Interviewer: What chemical problem does this site on a bacterial MIP18 family-like domain-containing protein pose?

Designer: It mixes oily side chains with acidic groups and exposed backbone. A binder has to cover the nonpolar surface while compensating any polar groups it takes away from water.

Interviewer: The target sequence is: MNQDHHEEPHQESHQESHESDSAVEIRPAGLQAEEGTLEDQIVKAIETCHDPEIPVNIYELGLIYQIKIEESSKVDIEMTLTSPACPVAGTLPVEVEQKVSAVGGVDECIVGVVWDPPWTKDRMTEGAKLQLGMF

The starting design, a 72-residue minibinder, is: PAQVLVDFIEYILENDDLSPQTRGVLEFYREPFRKHGLRSRREFEWFRRFVRGAFGEKYDRDLEYLERVLFQ

Predicted complex (target, then binder):
């Protein structure tokens, strides 16, 4: 008999759970989805959304913290906004939800807005930083 | 419908001093809650994280009450 469960840290700080999970989790910035996949189509839909004050799309800005695709083609997107002066705080998440829901193969998209961790310029892709002259 | 969530959001909107950004995100959450109710436990967890980020621990008791009502 083995009942030794007295200490079981859920090893979560740097788990590579994406390889042992039936749901596909896409880490937006710095990861590339294979062309033509559902993941690629979702990212492309997100790339059509822009922050009106920073002239790059929100995917390259690093506003998307997590995209999770469940087995039933339900998509959950965790995102944030750039700053307290963001004029689209009430509309950008709606736009993301609507555009991703319109992707073929997506049955439902739900978007959550979080403040933690706070967005910083370091979350932008290198291409976005170059475009904005931030070297 | 998750009327208790809508009522909570409307209480905040009427009784707290809000940045335009915080107001916008509260309104973003309110509309789906009003139309569809709570769509998943993850959606509530995102809302809770947002409220904690925006207001600190001010609404912790309210959030605990809401969780009990919504999931028990």
């Amino acid at each position: 008999m083995n009942q030794d469960h007295h200490e079981e840290p859920h090893q979560e700080s740097h788990q590579e759970s994406h390889e042992s999970d039936s749901a596909v989790e896409i880490r937006p910035a710095g990861l590339q989805a294979e062309e033509g996949t559902l993941e690629d189509q979702i990212v492309k839909a997100i790339e059509t959304c822009h922050d009106p004050e920073i002239p790059v799309n929100i995917y390259e800005l690093g506003l998307i913290y997590q995209i999770k695709i469940e087995e039933s083609s339900k998509v959950d997107i965790e995102m944030t906004l750039t700053s307290p002066a963001c004029p689209v705080a009430g509309t950008l998440p709606v736009e993301v939800e609507q555009k991703v829901s319109a992707v073929g193969g997506v049955d439902e998209c739900i978007v959550g807005v979080v403040w933690d961790p706070p967005w910083t310029k370091d979350r932008m892709t290198e291409g976005a930083k170059l475009q904005l002259g931030m070297f | 419908p998750a009327q208790v969530l809508v009522d909570f959001i409307e209480y905040i909107l009427e009784n707290d001093d809000l940045s335009p950004q915080t107001r916008g995100v509260l309104e973003f959450y309110r509309e789906p809650f009003r139309k569809h109710g709570l769509r998943s436990r993850r959606e509530f967890e995102w809302f809770r994280r947002f409220v904690r980020g925006a207001f600190g621990e001010k609404y912790d008791r309210d959030l605990e009450y809401l969780e009990r009502v919504l999931f028990q």

What are the comparisons based on?

Designer: Every structure and every effect on binding comes from computation, not from experiment. Each mutant is made from the current lead and compared with it. Residues belong to the binder unless I assign them to the target.

Interviewer: What does E43Q, in helix 3, do?

Designer: It is expected to hurt. Either side chain rests against target I110, and R39 gains a salt bridge to target E108, so the contacts don't explain the loss.

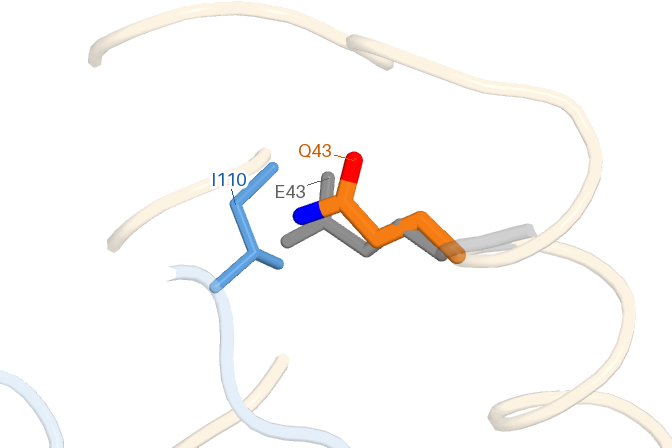
E43Q beside target I110, with the old side chain gray, the new one orange and the target blue. In every panel, a dashed line is a polar contact in that particular model; only those that persist from model to model count as bonds in the text.

Interviewer: And F50L, further along that helix?

Designer: That mutant is a far poorer predicted binder. F50 lies against target W115, and with leucine the binder has no reliable placement. A smaller, branched side chain probably cannot replace the contact between two aromatic rings.

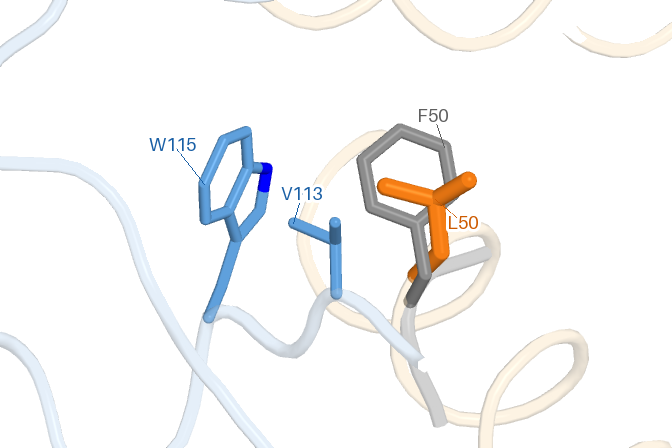
F50L overlaid on the earlier pose, with target V113 and W115.

Interviewer: What about Q21H, in helix 2?

Designer: It is predicted to bind much more weakly. Glutamine hydrogen-bonds to the backbone of target S83 and touches target P84, A89 and W115. Histidine keeps only the P84 and W115 contacts, and R42 loses its salt bridge to target D76. The rigid ring may be unable to put a polar group where the flexible amide does.

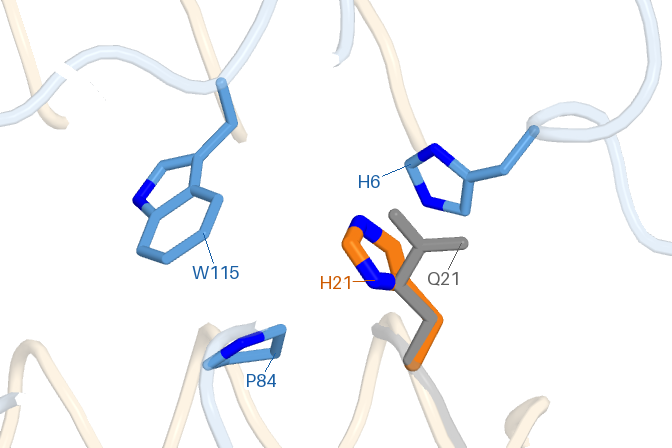
Q21H with target H6, P84 and W115, the old binder overlaid on the new pose.

Interviewer: How does F28M, also in helix 2, fare?

Designer: It is expected to hurt badly. F28 sits in a nonpolar patch formed by target P93, V94, V111 and V113, where a helix meets a strand. Methionine is hydrophobic too, but leaves the binding mode uncertain.

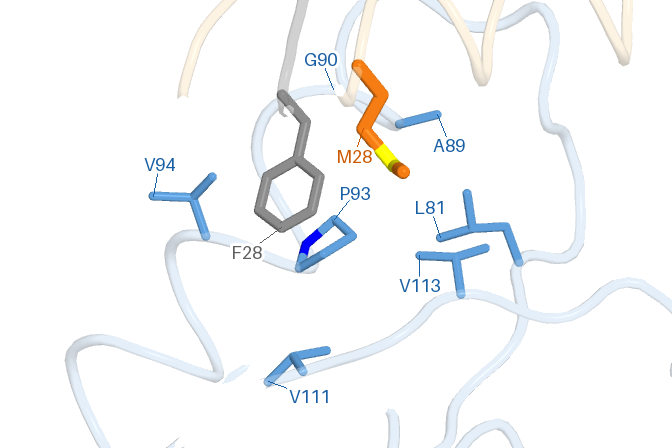
F28M among target P93, V94, V111 and V113.

Interviewer: And F28I?

Designer: This too is a much poorer predicted binder, with no dependable fit against that patch. Neither a flexible nor a branched hydrophobe replaces phenylalanine, which suggests that its broad, flat shape matters.

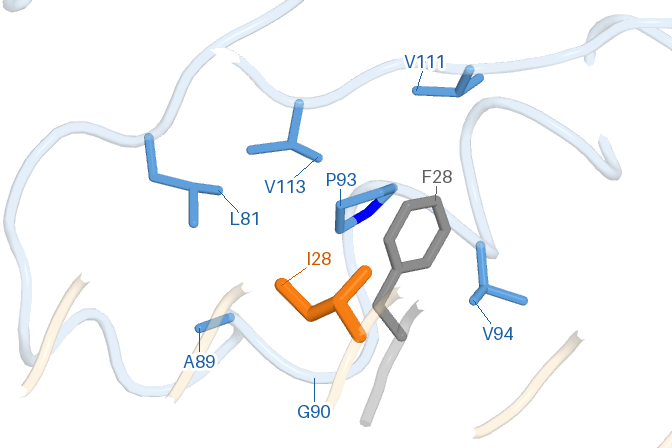
F28I with target P93, V94, V111 and V113.

Interviewer: What happens with R39W, in the loop between helices 2 and 3?

Designer: Predicted binding is far weaker. Arginine forms a salt bridge with target E97 and leans on target I110, whereas the mutant cannot be placed with confidence. Lost charge, added bulk or both could be responsible.

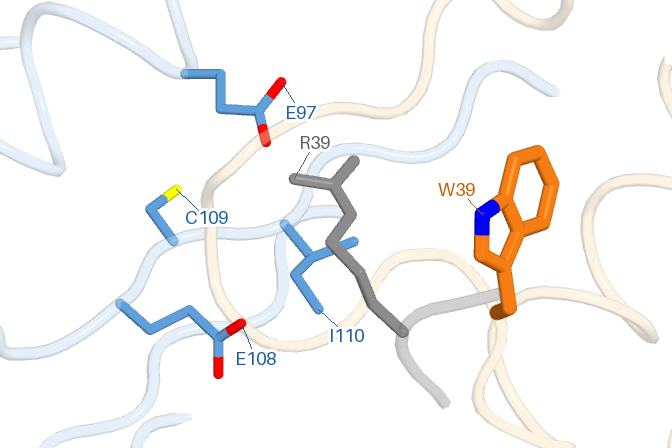
R39W overlaid on the earlier pose, near target E97, E108 and I110.

Interviewer: What about E31Q, in helix 2?

Designer: Predicted binding is essentially unchanged. Neither residue has a lasting contact with the target, which probably explains the indifference. The starting design remains the current lead.

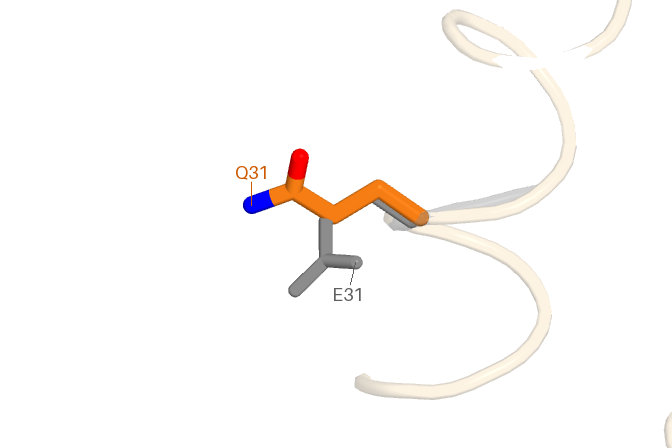
E31Q, with no target residue near enough to draw.

Interviewer: How about F28Y/E43Q/E57D, which extends to helix 4?

Designer: The combination is expected to hurt greatly. Y28 keeps much of the old packing but meets target V111 through a backbone hydrogen bond instead. Q43 still touches target I110, position 57 stays out of steady contact, and R39 switches its salt bridge from target E97 to E108. The added hydroxyl may suit the patch poorly, but E43Q is unfavorable alone, so tyrosine cannot be singled out.

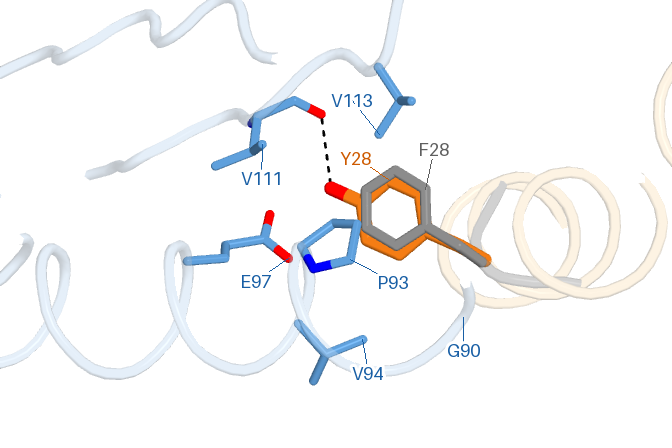
F28Y among target P93, V94, E97, V111 and V113.

Interviewer: What does W46F, in helix 3, do?

Designer: It gives a better predicted binder and becomes the current lead. Tryptophan spreads across the target's strands at D76, I77, E78, I110, V111, G112 and V114, and hydrogen-bonds to E78. Phenylalanine gives up that bond and the I77 and V114 contacts, while R42 gains a salt bridge to target E78. The smaller ring may preserve enough packing while freeing that acid for a charged partner.

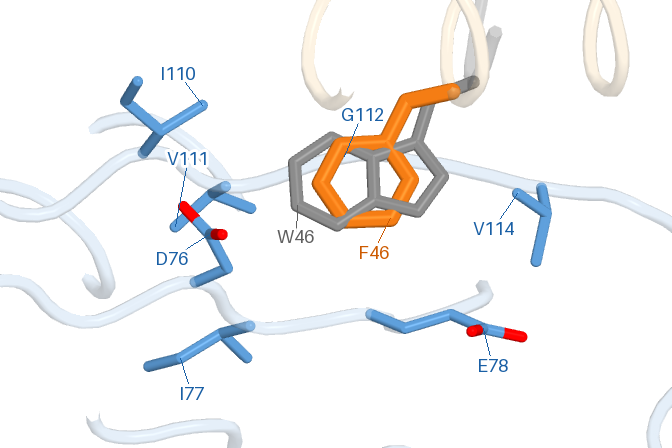
W46F over target D76, E78, I110, G112 and V114.

Interviewer: And E43Q on this background?

Designer: Here it is predicted to bind far more weakly. Position 43 still meets target I110, but R39 loses its contact there and Q21 loses its contact with target P84. The glutamate's charge might help position neighboring binder side chains, though the contacts don't establish that.

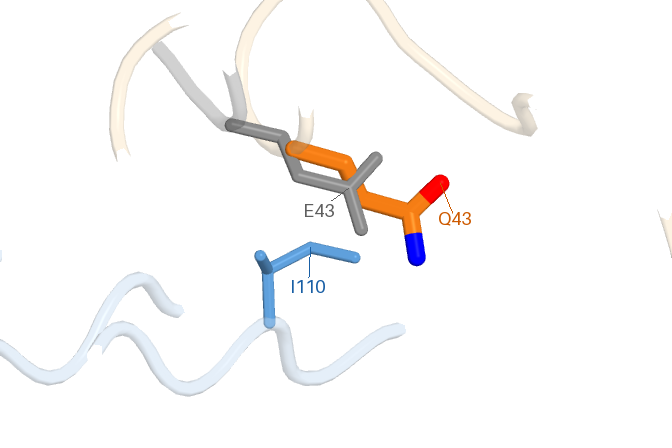
E43Q next to target I110.

Interviewer: What about R49N, in helix 3?

Designer: That is a much poorer predicted binder. Arginine pairs with target E78, lies along target V114 and hydrogen-bonds to the backbone of target D116. Asparagine retains only the V114 contact, presumably because it lacks both the reach and the charge.

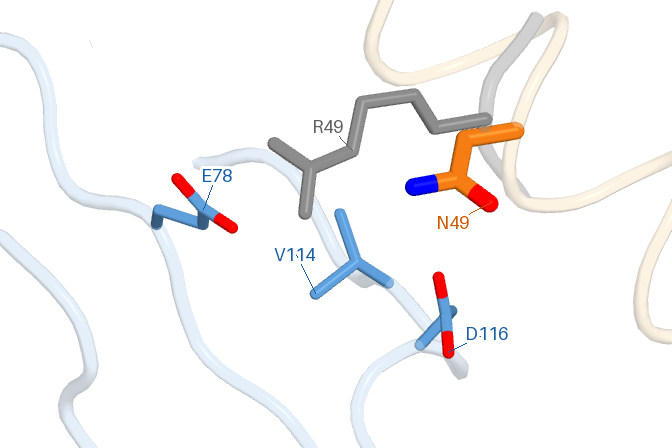
R49N with target E78, V114 and D116.

Interviewer: How does F28G/R39H/F50L turn out?

Designer: It is expected to hurt severely, and no trustworthy complex emerges. It removes the rings facing the target's nonpolar patch and W115, along with the arginine that pairs with target E97. Their shares of the loss cannot be separated.

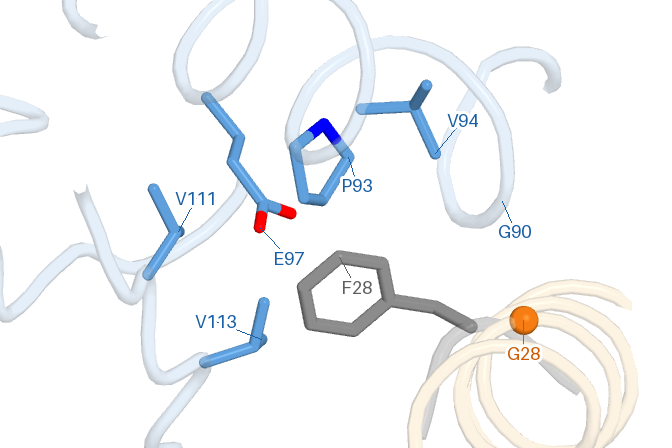
F28G overlaid on the earlier pose, with target P93, V94, V111 and V113.

Interviewer: And Q21F/G24L/R49I, across helices 2 and 3?

Designer: Predicted binding is much weaker, with no settled arrangement on the target. In the current lead, Q21 hydrogen-bonds to the backbone of target T82 and S83, G24 grazes target A89 and G90, and R49 bonds to target E78 and D116. Nonpolar side chains cannot make those bonds, and leucine may crowd the space beside glycine. Any of these could contribute.

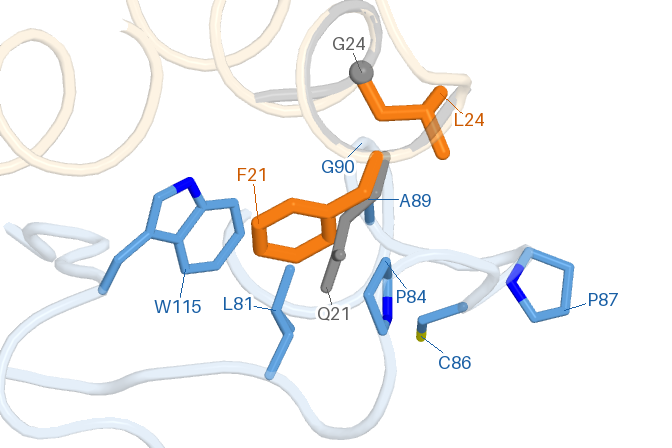
Q21F and G24L overlaid on the earlier pose, near target P84, A89, G90 and W115.

Interviewer: What does A54S, in helix 3, do?

Designer: This mutant is predicted to bind more tightly and becomes the current lead, keeping F46. Alanine only brushes target W115, whereas serine hydrogen-bonds to it. The hydroxyl seems to supply a polar partner with very little extra bulk.

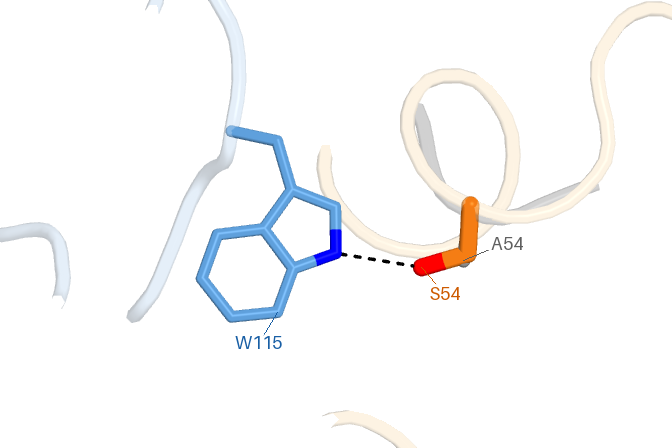
A54S beside target W115.

Interviewer: What about T22V/P32N/F46W, in helices 2 and 3?

Designer: Together they are expected to help, and all three pass into the current lead. V22, like threonine, only skims target W115. N32 hydrogen-bonds to target E97, where proline has no steady contact. W46 recovers its bond to target E78 and its contacts with target I77 and V114. Elsewhere, V25 now reaches target A89, and R42 rests against target K68.

Replacing proline might also steady helix 2, but no single mutation can take the credit. In particular, tryptophan is not shown to be better at 46, since the isolated comparison favors phenylalanine.

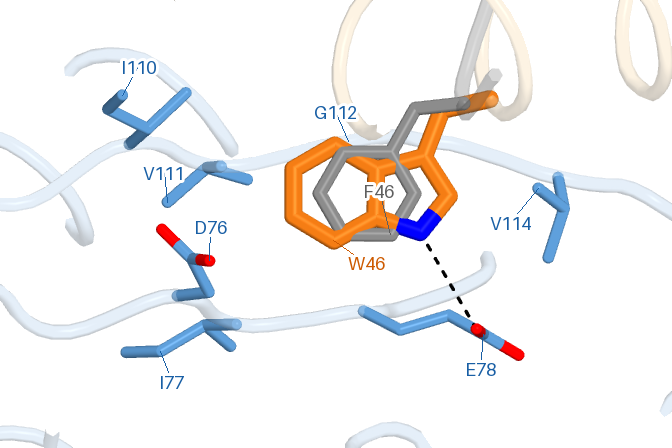
F46W over target D76, I77, E78, I110 and V114.

Interviewer: How does Q21D fare?

Designer: It makes a far poorer predicted binder. Glutamine nestles among target L81, S83, P84, A89 and W115 and bonds to the loop's backbone, while aspartate hardly reaches P84. The binder shifts, moving V25 off target V113 and F28 off target P93. Aspartate is shorter, charged and unable to donate a side-chain hydrogen bond. Taken with histidine, that suggests a need for glutamine's particular reach and amide.

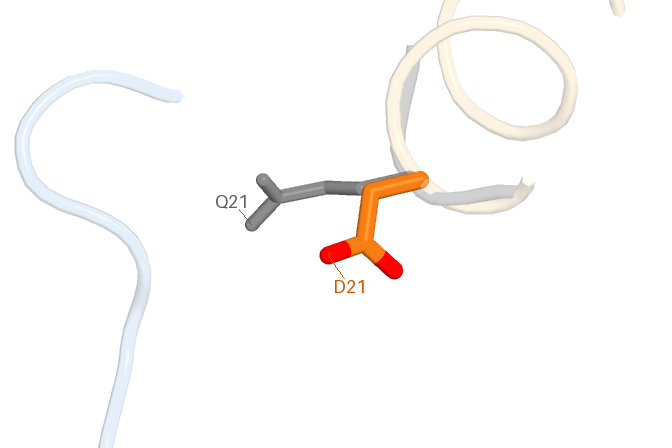
Q21D, the old binder overlaid on the new pose, with no target residue near enough to draw.

Interviewer: And V25F/N32Y/E43L, in helices 2 and 3?

Designer: That mutant is predicted to bind far more weakly, and its position on the target is unresolved. V25 fits among target A89, V113 and W115, where phenylalanine may be too large. The other mutations replace the asparagine bonded to target E97 and the glutamate beside target I110, so the cause stays open.

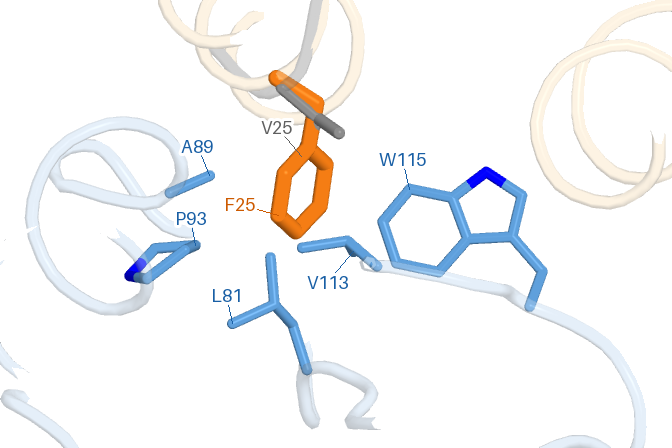
V25F overlaid on the earlier pose, among target A89, V113 and W115.

Interviewer: What happens with W46E?

Designer: It is expected to hurt a great deal. Of tryptophan's broad packing, only the contact with target V114 survives. Glutamate hydrogen-bonds to the backbone of target W115 and D116 but sits near D116's negative charge. The binder moves, and although R42 gains a salt bridge to target E78, Q21 loses its bond to target S83. The new polar contacts apparently cannot repay the loss of an aromatic surface.

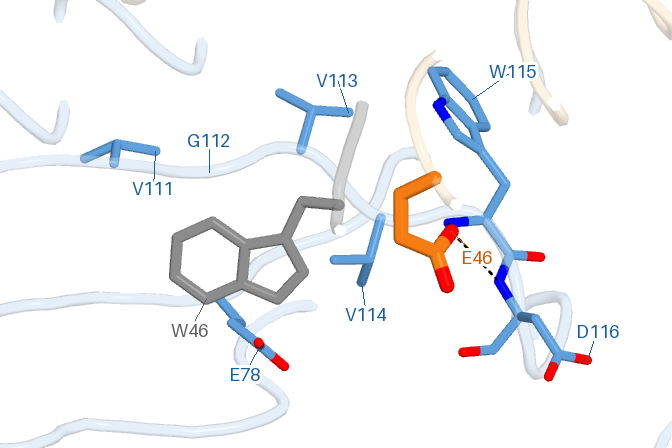
W46E with target E78, V114, W115 and D116.

Interviewer: What about F28Y/W46F/S54A?

Designer: It is a much poorer predicted binder. Y28 lies against target A89 and W115 instead of the usual patch, F46 covers less of the strands, and A54 lacks the bond to target W115. N32 also loses its bond to target E97. Both mutants containing F28Y fare badly, which casts suspicion on tyrosine, but neither isolates it.

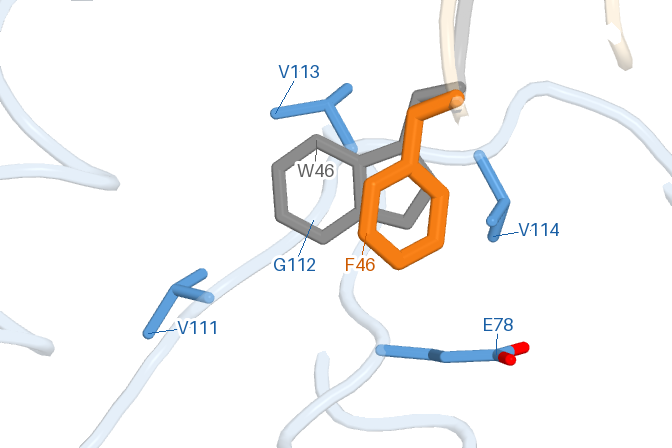
W46F with target E78, G112 and V114, the old binder overlaid on the new pose.

Interviewer: Which design comes out best overall?

Designer: The one carrying T22V/P32N/A54S relative to the start, with position 46 back at tryptophan. It is a far better predicted binder than the starting design, and its interface is modelled with confidence.

Its sequence is: PAQVLVDFIEYILENDDLSPQVRGVLEFYRENFRKHGLRSRREFEWFRRFVRGSFGEKYDRDLEYLERVLFQ

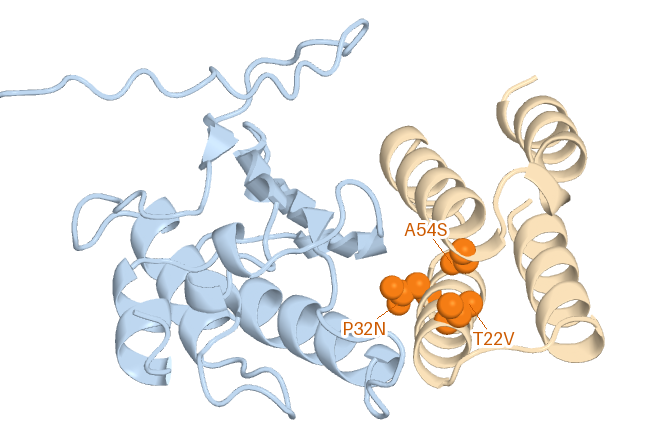
The final complex, with the target pale blue, the binder pale orange and the side chains of T22V/P32N/A54S as orange spheres.

Interviewer: So what does this target want from a binder?

Designer: The predictions favor a closely fitted nonpolar core: phenylalanine at 28 in the patch around target P93 and V113, compact V25 beside it, an aromatic ring at 46 across the strands, and phenylalanine at 50 against target W115.

Around that core, they favor polar side chains of the right length. Glutamine at 21 meets the target's loop backbone, serine at 54 bonds to target W115, and arginines at 39, 42 and 49 pair with target E97, D76 and E78, respectively. Asparagine at 32 adds a bond to target E97, though its support comes only from a combination. Glutamate is preferred to glutamine at 43, for unclear reasons.

They argue against replacing the core rings with aliphatic side chains, putting an acid at 21 or 46, or trading Q21, R39 or R49 for residues that cannot reproduce their reach and bonding.